Student: How does a small protein hold on to a site made mostly of loops, where greasy side chains lie among charges and bare backbone groups?

Tutor: It has to cover the greasy parts without stranding polar groups that would otherwise bond to water. Our target is a lipocalin-like domain-containing protein from Alistipes. Every structure and binding change here comes from computer prediction, with nothing measured at the bench.

Student: Here is the target: MKKHTTISIALLALLCCACEEKQVGGDWDFHDAYILDGENLIEAHGYTVELPAQQCTVDLQIVSSGIYNQQSIDLDHFGMNLPDAISVTLTKKLEEAEIYDYTVDSWGVVHKDRPRYLQTVSISAKQNAFKLPRIVKFRIWTPGALDSSAADITVRQAGTK

And here is the starting minibinder: MKLTLKQFLKNFEFAKIIAKEEGISSDELIDQLIELAKYIDNSKGKGKKVIEILKKNKDDYEEIKKKLKELIKKE

Predicted structure:
């Protein structure tokens, strides 16, 4: 028995008052992305990755409600940056993460039973031969009507002493 | 790899802040910036001009910034 789904319109209307929230237009929230570090989830937005001066590659495991297909890199060079010294690559899409019990969006609304995805971001740095650190900021985000599941992450590579 | 003048200026504008945070002296910062300027594309002598600007104005970061912006506008 289908009592409509017409409903679609009615449900959207019902969501507006309490739910001017992301769910009507998609999930839009800078606080919806986390770095998985062992068993800990660390808010990805505002996170700083510390790298040694030597050439290195490190992986970040990012959990979010979105699937990243492309990353925008806003390379605000601070200090002794050379072109191509730091690169940030989405190496592969991982499988769905375990569903977490809740998220809190930018309006403070708690969402339960949202699917989560786990993906890897690989950060590669050439040797930093300068005494000043190399600092690069990048943004990872999901494409959509709004920049959902976005995070601004800073990479700080130490200088050589 | 090679730096453009705009990329060098961006590095210069932020390097002072970072040098202060890292305890790097003004003289050492200028030396590091001179080393960085060697990576500027010097096909039209731009790298040499930047190094001259740094050496002549090492105590006046606002003058360095002004002269770098003037050099960029001539590009």
């Amino acid at each position: 028995m289908k009592k409509h789904t017409t409903i679609s319109i009615a449900l959207l209307a019902l969501l507006c008052c309490a739910c001017e929230e992301k769910q009507v237009g998609g999930d839009w929230d800078f606080h919806d992305a986390y770095i998985l570090d062992g068993e800990n989830l660390i808010e990805a937005h505002g996170y700083t990755v510390e790298l040694p001066a030597q050439q290195c590659t490190v992986d970040l495991q990012i959990v979010s409600s979105g699937i990243y297909n492309q990353q925008s890199i806003d390379l605000d060079h601070f200090g002794m940056n050379l072109p191509d010294a730091i690169s940030v690559t989405l190496t592969k899409k991982l499988e769905e993460a375990e569903i977490y019990d809740y998220t809190v969006d930018s309006w403070g609304v708690v969402h339960k039973d949202r699917p989560r995805y786990l993906q890897t971001v690989s950060i590669s740095a050439k040797q930093n031969a300068f005494k000043l650190p190399r600092i690069v900021k990048f943004r990872i985000w999901t494409p959509g009507a709004l920049d959902s599941s976005a995070a601004d992450i800073t990479v700080r590579q130490a200088g050589t002493k | 790899m090679k730096l453009t003048l705009k990329q060098f200026l961006k590095n210069f504008e932020f390097a002072k802040i970072i040098a202060k945070e890292e305890g790097i002296s003004s003289d050492e910062l200028i030396d590091q910036l001179i080393e960085l300027a060697k990576y500027i594309d010097n096909s039209k002598g731009k790298g040499k001009k930047v190094i001259e600007i740094l050496k002549k104005n090492k105590d006046d970061y606002e003058e360095i910034k002004k002269k770098l912006k003037e050099l960029i506008k001539k590009e």

Tutor: The binder has 75 residues, so any higher number belongs to the target, and the lower ones we discuss are the binder's.

Student: Is L3Y with E22D better, worse or the same as the start for binding?

Tutor: Worse, by prediction. Y3 lies against the target's L82 and P83, as leucine does. The shorter D22 keeps the salt bridge to R156 but leaves P133, which may be the cost.

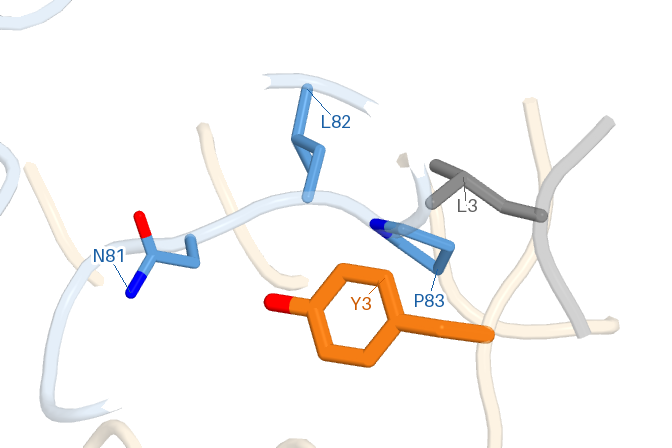
L3Y beside N81, L82 and P83, with the old side chain gray, the new one orange and the target's residues blue. Only one of the repeated predictions is pictured each time, with dashes for its possible hydrogen bonds; the text counts only contacts that most of the models share.

Student: Will the target be held less tightly after L3I, E22A and Y39P?

Tutor: Yes, far less, the prediction says, with no reliable placement of the binder. Alanine cannot pair with R156, and proline may distort the second helix where Y39 meets L82.

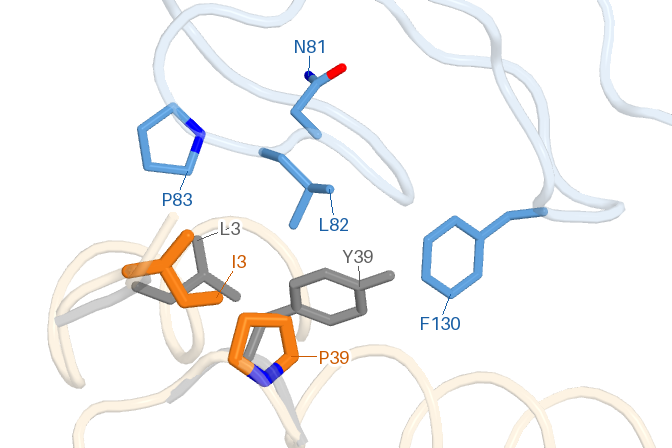
L3I and Y39P laid onto the earlier pose, near L82, P83 and F130.

Student: Might I18R with L29M bind more poorly?

Tutor: Yes, poorer binding is expected. In the first helix, R18 keeps isoleucine's contacts with P133 and I135 but loses L132, and a charge probably suits this greasy patch badly. Position 29 loses only a marginal touch, while K10's salt bridge to D76 also disappears.

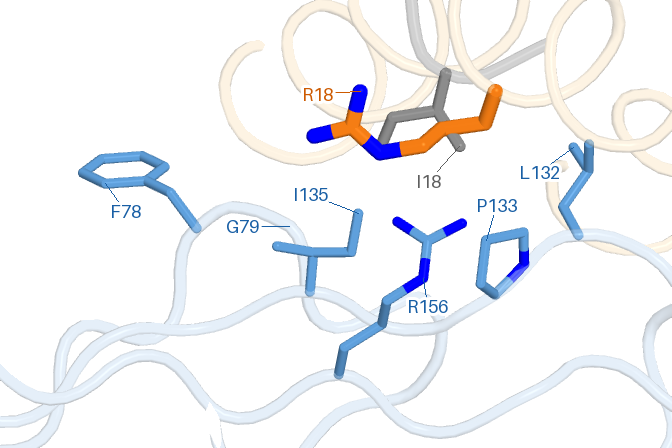
I18R among L132, P133, I135 and R156.

Student: Would F14N with Q32D tighten or loosen the grip?

Tutor: Tighten it, as modelled, so this becomes the best design so far. N14 still touches F78. In the second helix, Q32 hydrogen-bonds to the backbone of K131, whereas D32 bonds to that of both K131 and L132. A short carboxylate suits backbone NH groups, though either substitution could be responsible.

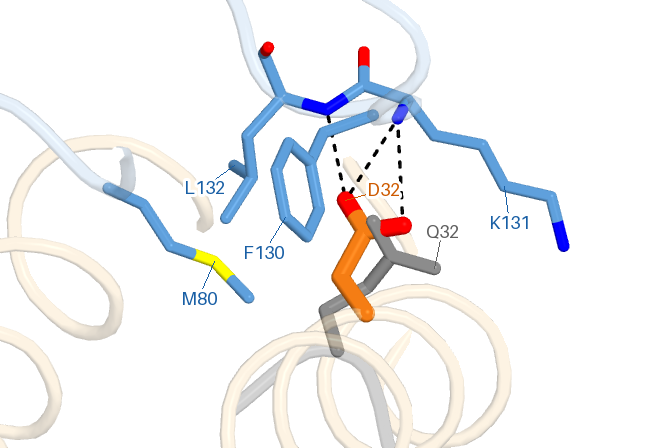
Q32D beside M80, F130, K131 and L132.

Student: How does adding M1F, K10R, I18L and I24Y compare with that design?

Tutor: It is predicted to bind better, and all four carry forward. At the terminus, F1 adds N81 to methionine's contacts with L82 and P83. R10 bridges to D76, which lysine no longer reaches steadily. The loop residue Y24 extends from L132 onto P133, while L18 gives up L132 but keeps F78, P133 and I135. The broader rings and the salt bridge plausibly all help.

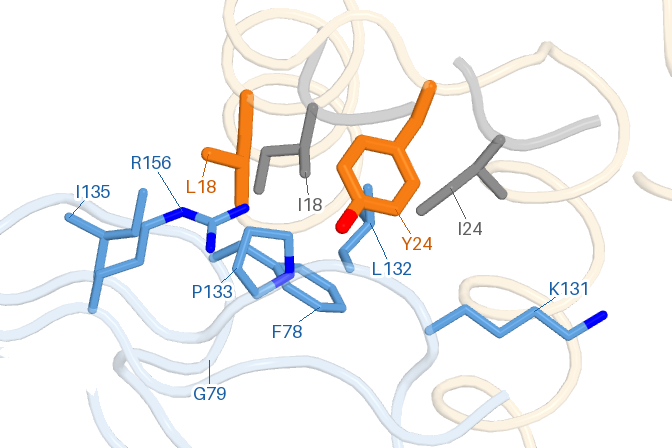
I18L and I24Y near F78, L132, P133 and I135.

Student: Will binding be weaker after N11L, D32E and L36F?

Tutor: Yes, much weaker by prediction, and no dependable pose emerges. Leucine cannot make N11's hydrogen bonds to N81 and the G79 backbone. Glutamate may overshoot D32's backbone partners, and phenylalanine may crowd L82 and F130.

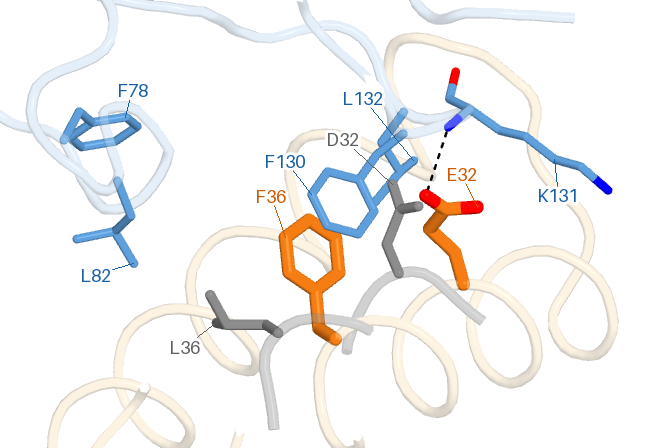
D32E and L36F near L82, F130, K131 and L132.

Student: Should we expect poorer binding from F1M, N14Y, A19Y and S26I?

Tutor: Yes, far poorer binding is expected. M1 slides off N81 and L82 toward D84. N14 hydrogen-bonds to D76 in the best design so far, and tyrosine loses that bond, touching only F78 and G79. Y19 gains a firmer contact with L132, apparently too little to compensate, and I26 stays out of the interface.

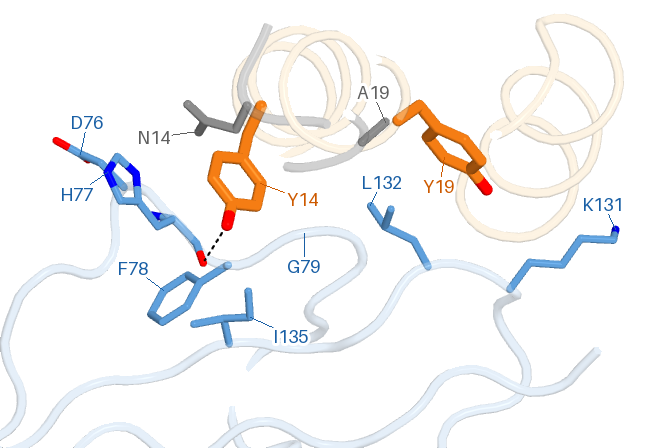
N14Y and A19Y near D76, F78, G79 and L132.

Student: Would F1M, Y24G and L36F strengthen or weaken the hold?

Tutor: Weaken it greatly, in the prediction. M1 retains only P83, and glycine leaves no side chain for L132 and P133. F36 adds M80 to leucine's contacts, but removing two rings probably outweighs that.

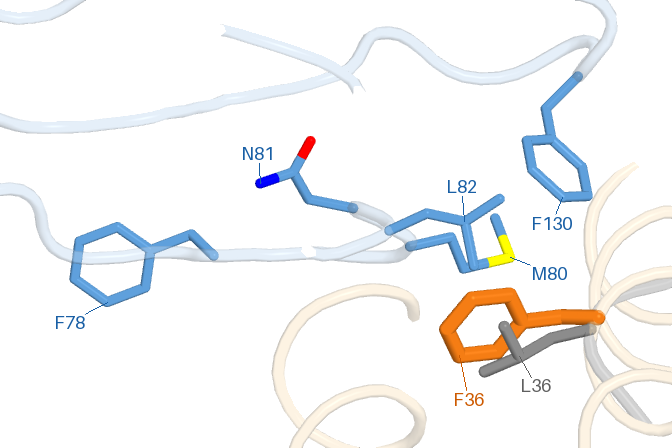
L36F beside M80, L82 and F130.

Student: Is N57H with E63K better, worse or the same?

Tutor: Worse, as computed. Neither position touches the target, before or after. L18 loses F78, but the contacts don't explain why.

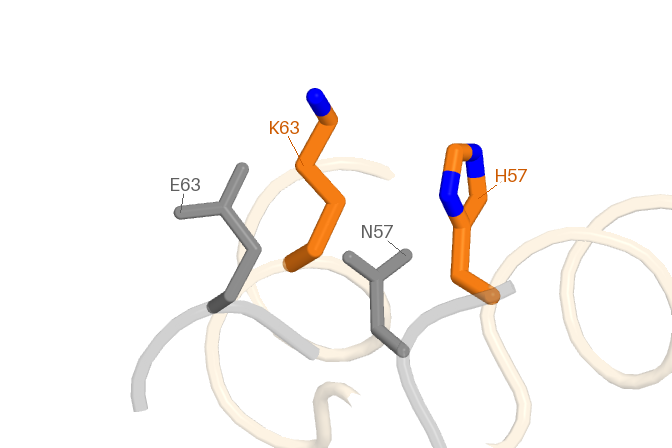
N57H and E63K, with no target residue close enough to draw.

Student: Will the target be bound less tightly after A15Y and E35H?

Tutor: Yes, less tightly by prediction. Y15 adds L132 to alanine's contact with F78, and H35 adds A129 to glutamate's contact with F130. More contact need not mean a better fit, and the tyrosine may be too bulky here.

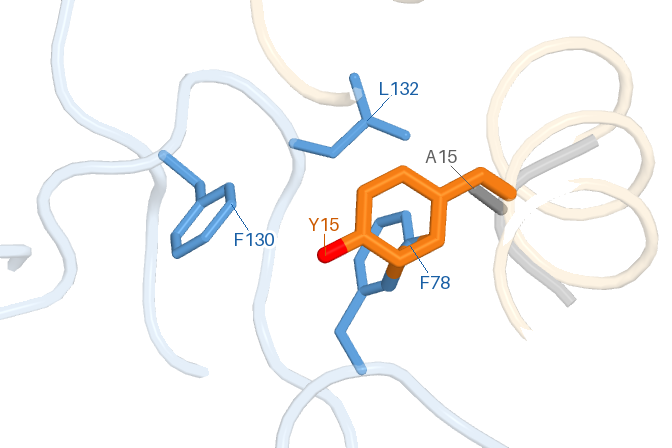
A15Y beside F78, F130 and L132.

Student: Might Q7M with Y39F bind more poorly?

Tutor: No, predicted binding is similar, and neither is kept. M7 still meets N81 and F39 still meets L82, suggesting that the glutamine amide and tyrosine hydroxyl add little.

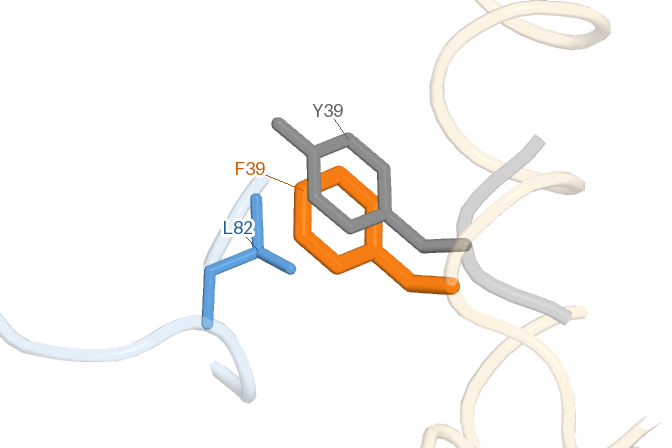
Y39F beside L82.

Student: Would Q7E, R10K, Y24G and D32F tighten or loosen the grip?

Tutor: Loosen it sharply in the model, and the binder shifts. E7 leaves N81, K10 misses D76 and G24 only grazes L132. F32, unable to make aspartate's hydrogen bonds, lies against M80, N81 and L82 instead.

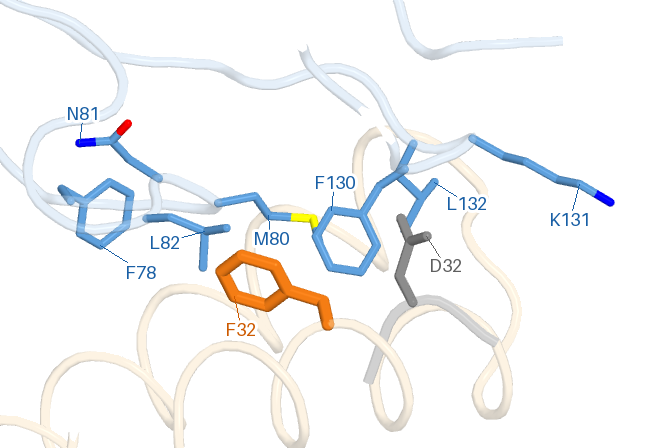
D32F among M80, N81, L82, F130, K131 and L132.

Student: Where does Q7K with E22Y stand against the best design so far?

Tutor: Its predicted binding is far worse. K7 loses N81. Y22 covers L132 and P133 but gives up the R156 salt bridge, and L18 comes off P133. The ring seems a poor replacement for the charge.

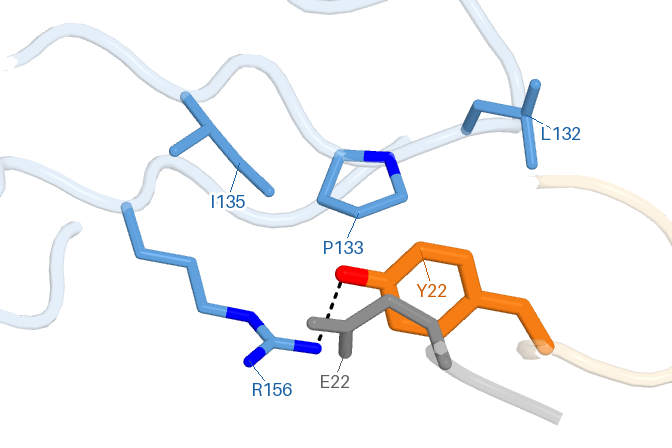
E22Y near L132, P133 and R156.

Student: Will the hold be weaker after F1Y, L3V, E22D and D31E?

Tutor: Yes, it is modelled as weaker. Y1 and V3 both lose N81, while E31 preserves the salt bridge to K131. D22 again keeps R156 but loses P133, hinting that glutamate's length matters.

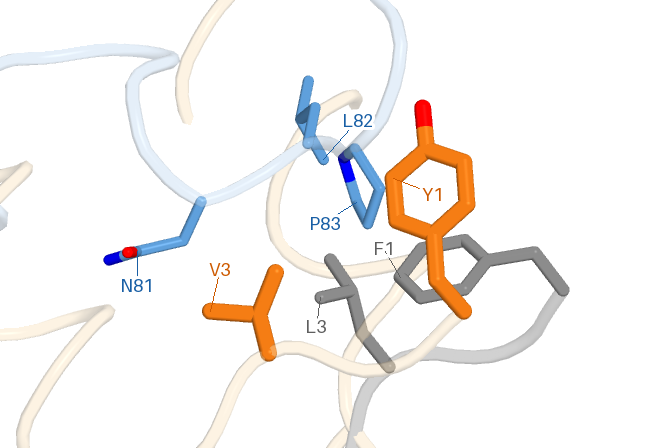
F1Y and L3V beside N81, L82 and P83.

Student: Might D31E with D32W bind more poorly?

Tutor: Yes, much poorer binding is expected, with no trustworthy pose. E31 can still reach K131 in the previous design, so suspicion falls on tryptophan, which puts a large ring where aspartate bonds to the target's backbone.

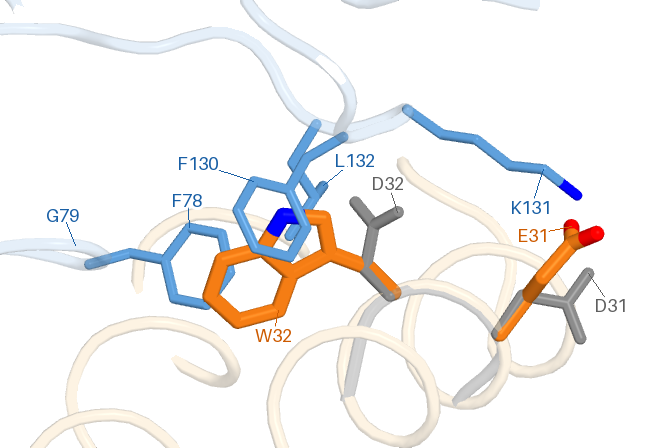
D32W and D31E laid onto the earlier pose, near F130, K131 and L132.

Student: Would A15G, D32P and L36M tighten or loosen the grip?

Tutor: Loosen it greatly, by prediction, and the binder's position is again uncertain. Glycine removes the methyl group that meets F78, proline removes D32's carboxylate, and both tend to destabilize helices. Methionine's effect beside L82 and F130 cannot be separated out.

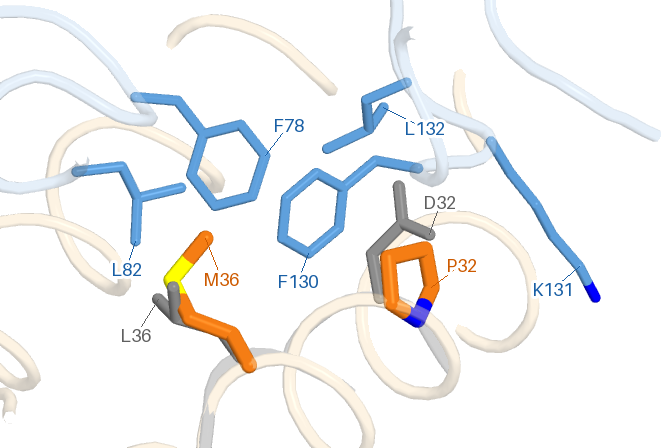
D32P and L36M laid onto the earlier pose, near L82, F130, K131 and L132.

Student: Is the design with E35K, Y39K and E63K better, worse or the same?

Tutor: Better, as predicted, and all three are kept. K35 rests on F130 and K39 on L82, like their predecessors, while K63 makes no contact. Lysine's hydrocarbon stem can cover greasy surface with its charge left in water, but these unchanged partners don't explain the gain.

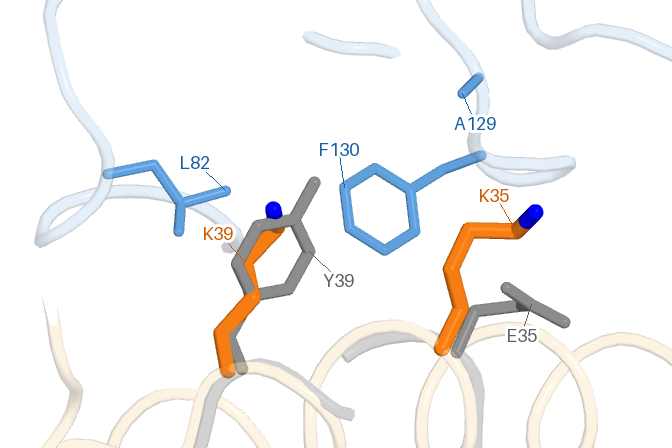
E35K and Y39K near L82, A129 and F130.

Student: Which design comes out best overall?

Tutor: That last one, with a confidently modelled interface and far better predicted binding than the start. It carries M1F, K10R, F14N, I18L, I24Y, Q32D, E35K, Y39K and E63K.

Its sequence is: FKLTLKQFLRNFENAKILAKEEGYSSDELIDDLIKLAKKIDNSKGKGKKVIEILKKNKDDYEKIKKKLKELIKKE

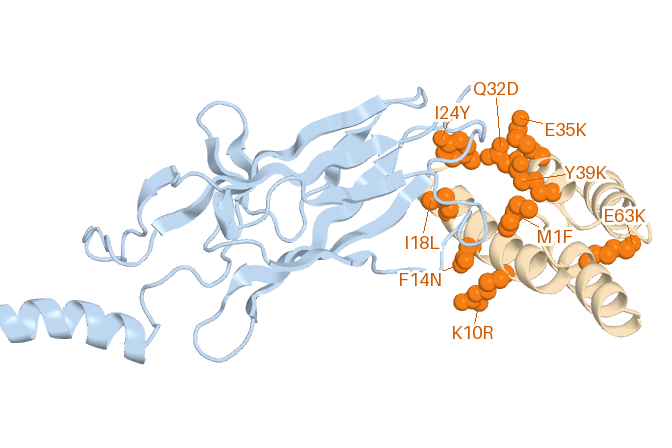
The final complex, with the target pale blue, the binder pale orange and side chains that differ from the start as orange spheres.

Student: So what does this target want from a binder?

Tutor: The predictions favor greasy cover joined to well-placed polar groups, though substitutions came in sets, so each position's role is inferred. For cover, they favor rings at 1 and 24, over L82 and P83 and over L132 and P133, with leucines at 18 and 36 and a small residue at 15. Lysines suit the edge at 35 and 39.

For polar contacts, they favor a short aspartate at 32 against the K131 and L132 backbone, and asparagines at 11 and 14 toward G79, N81 and D76. The favored salt bridges join R10 to D76, E22 to R156 and D31 to K131.

They argue against replacing D32, shortening or neutralizing E22, stripping the rings from 1 or 24, putting a charge at 18, placing proline in the second helix, and trading a hydrogen bond or salt bridge for bulk.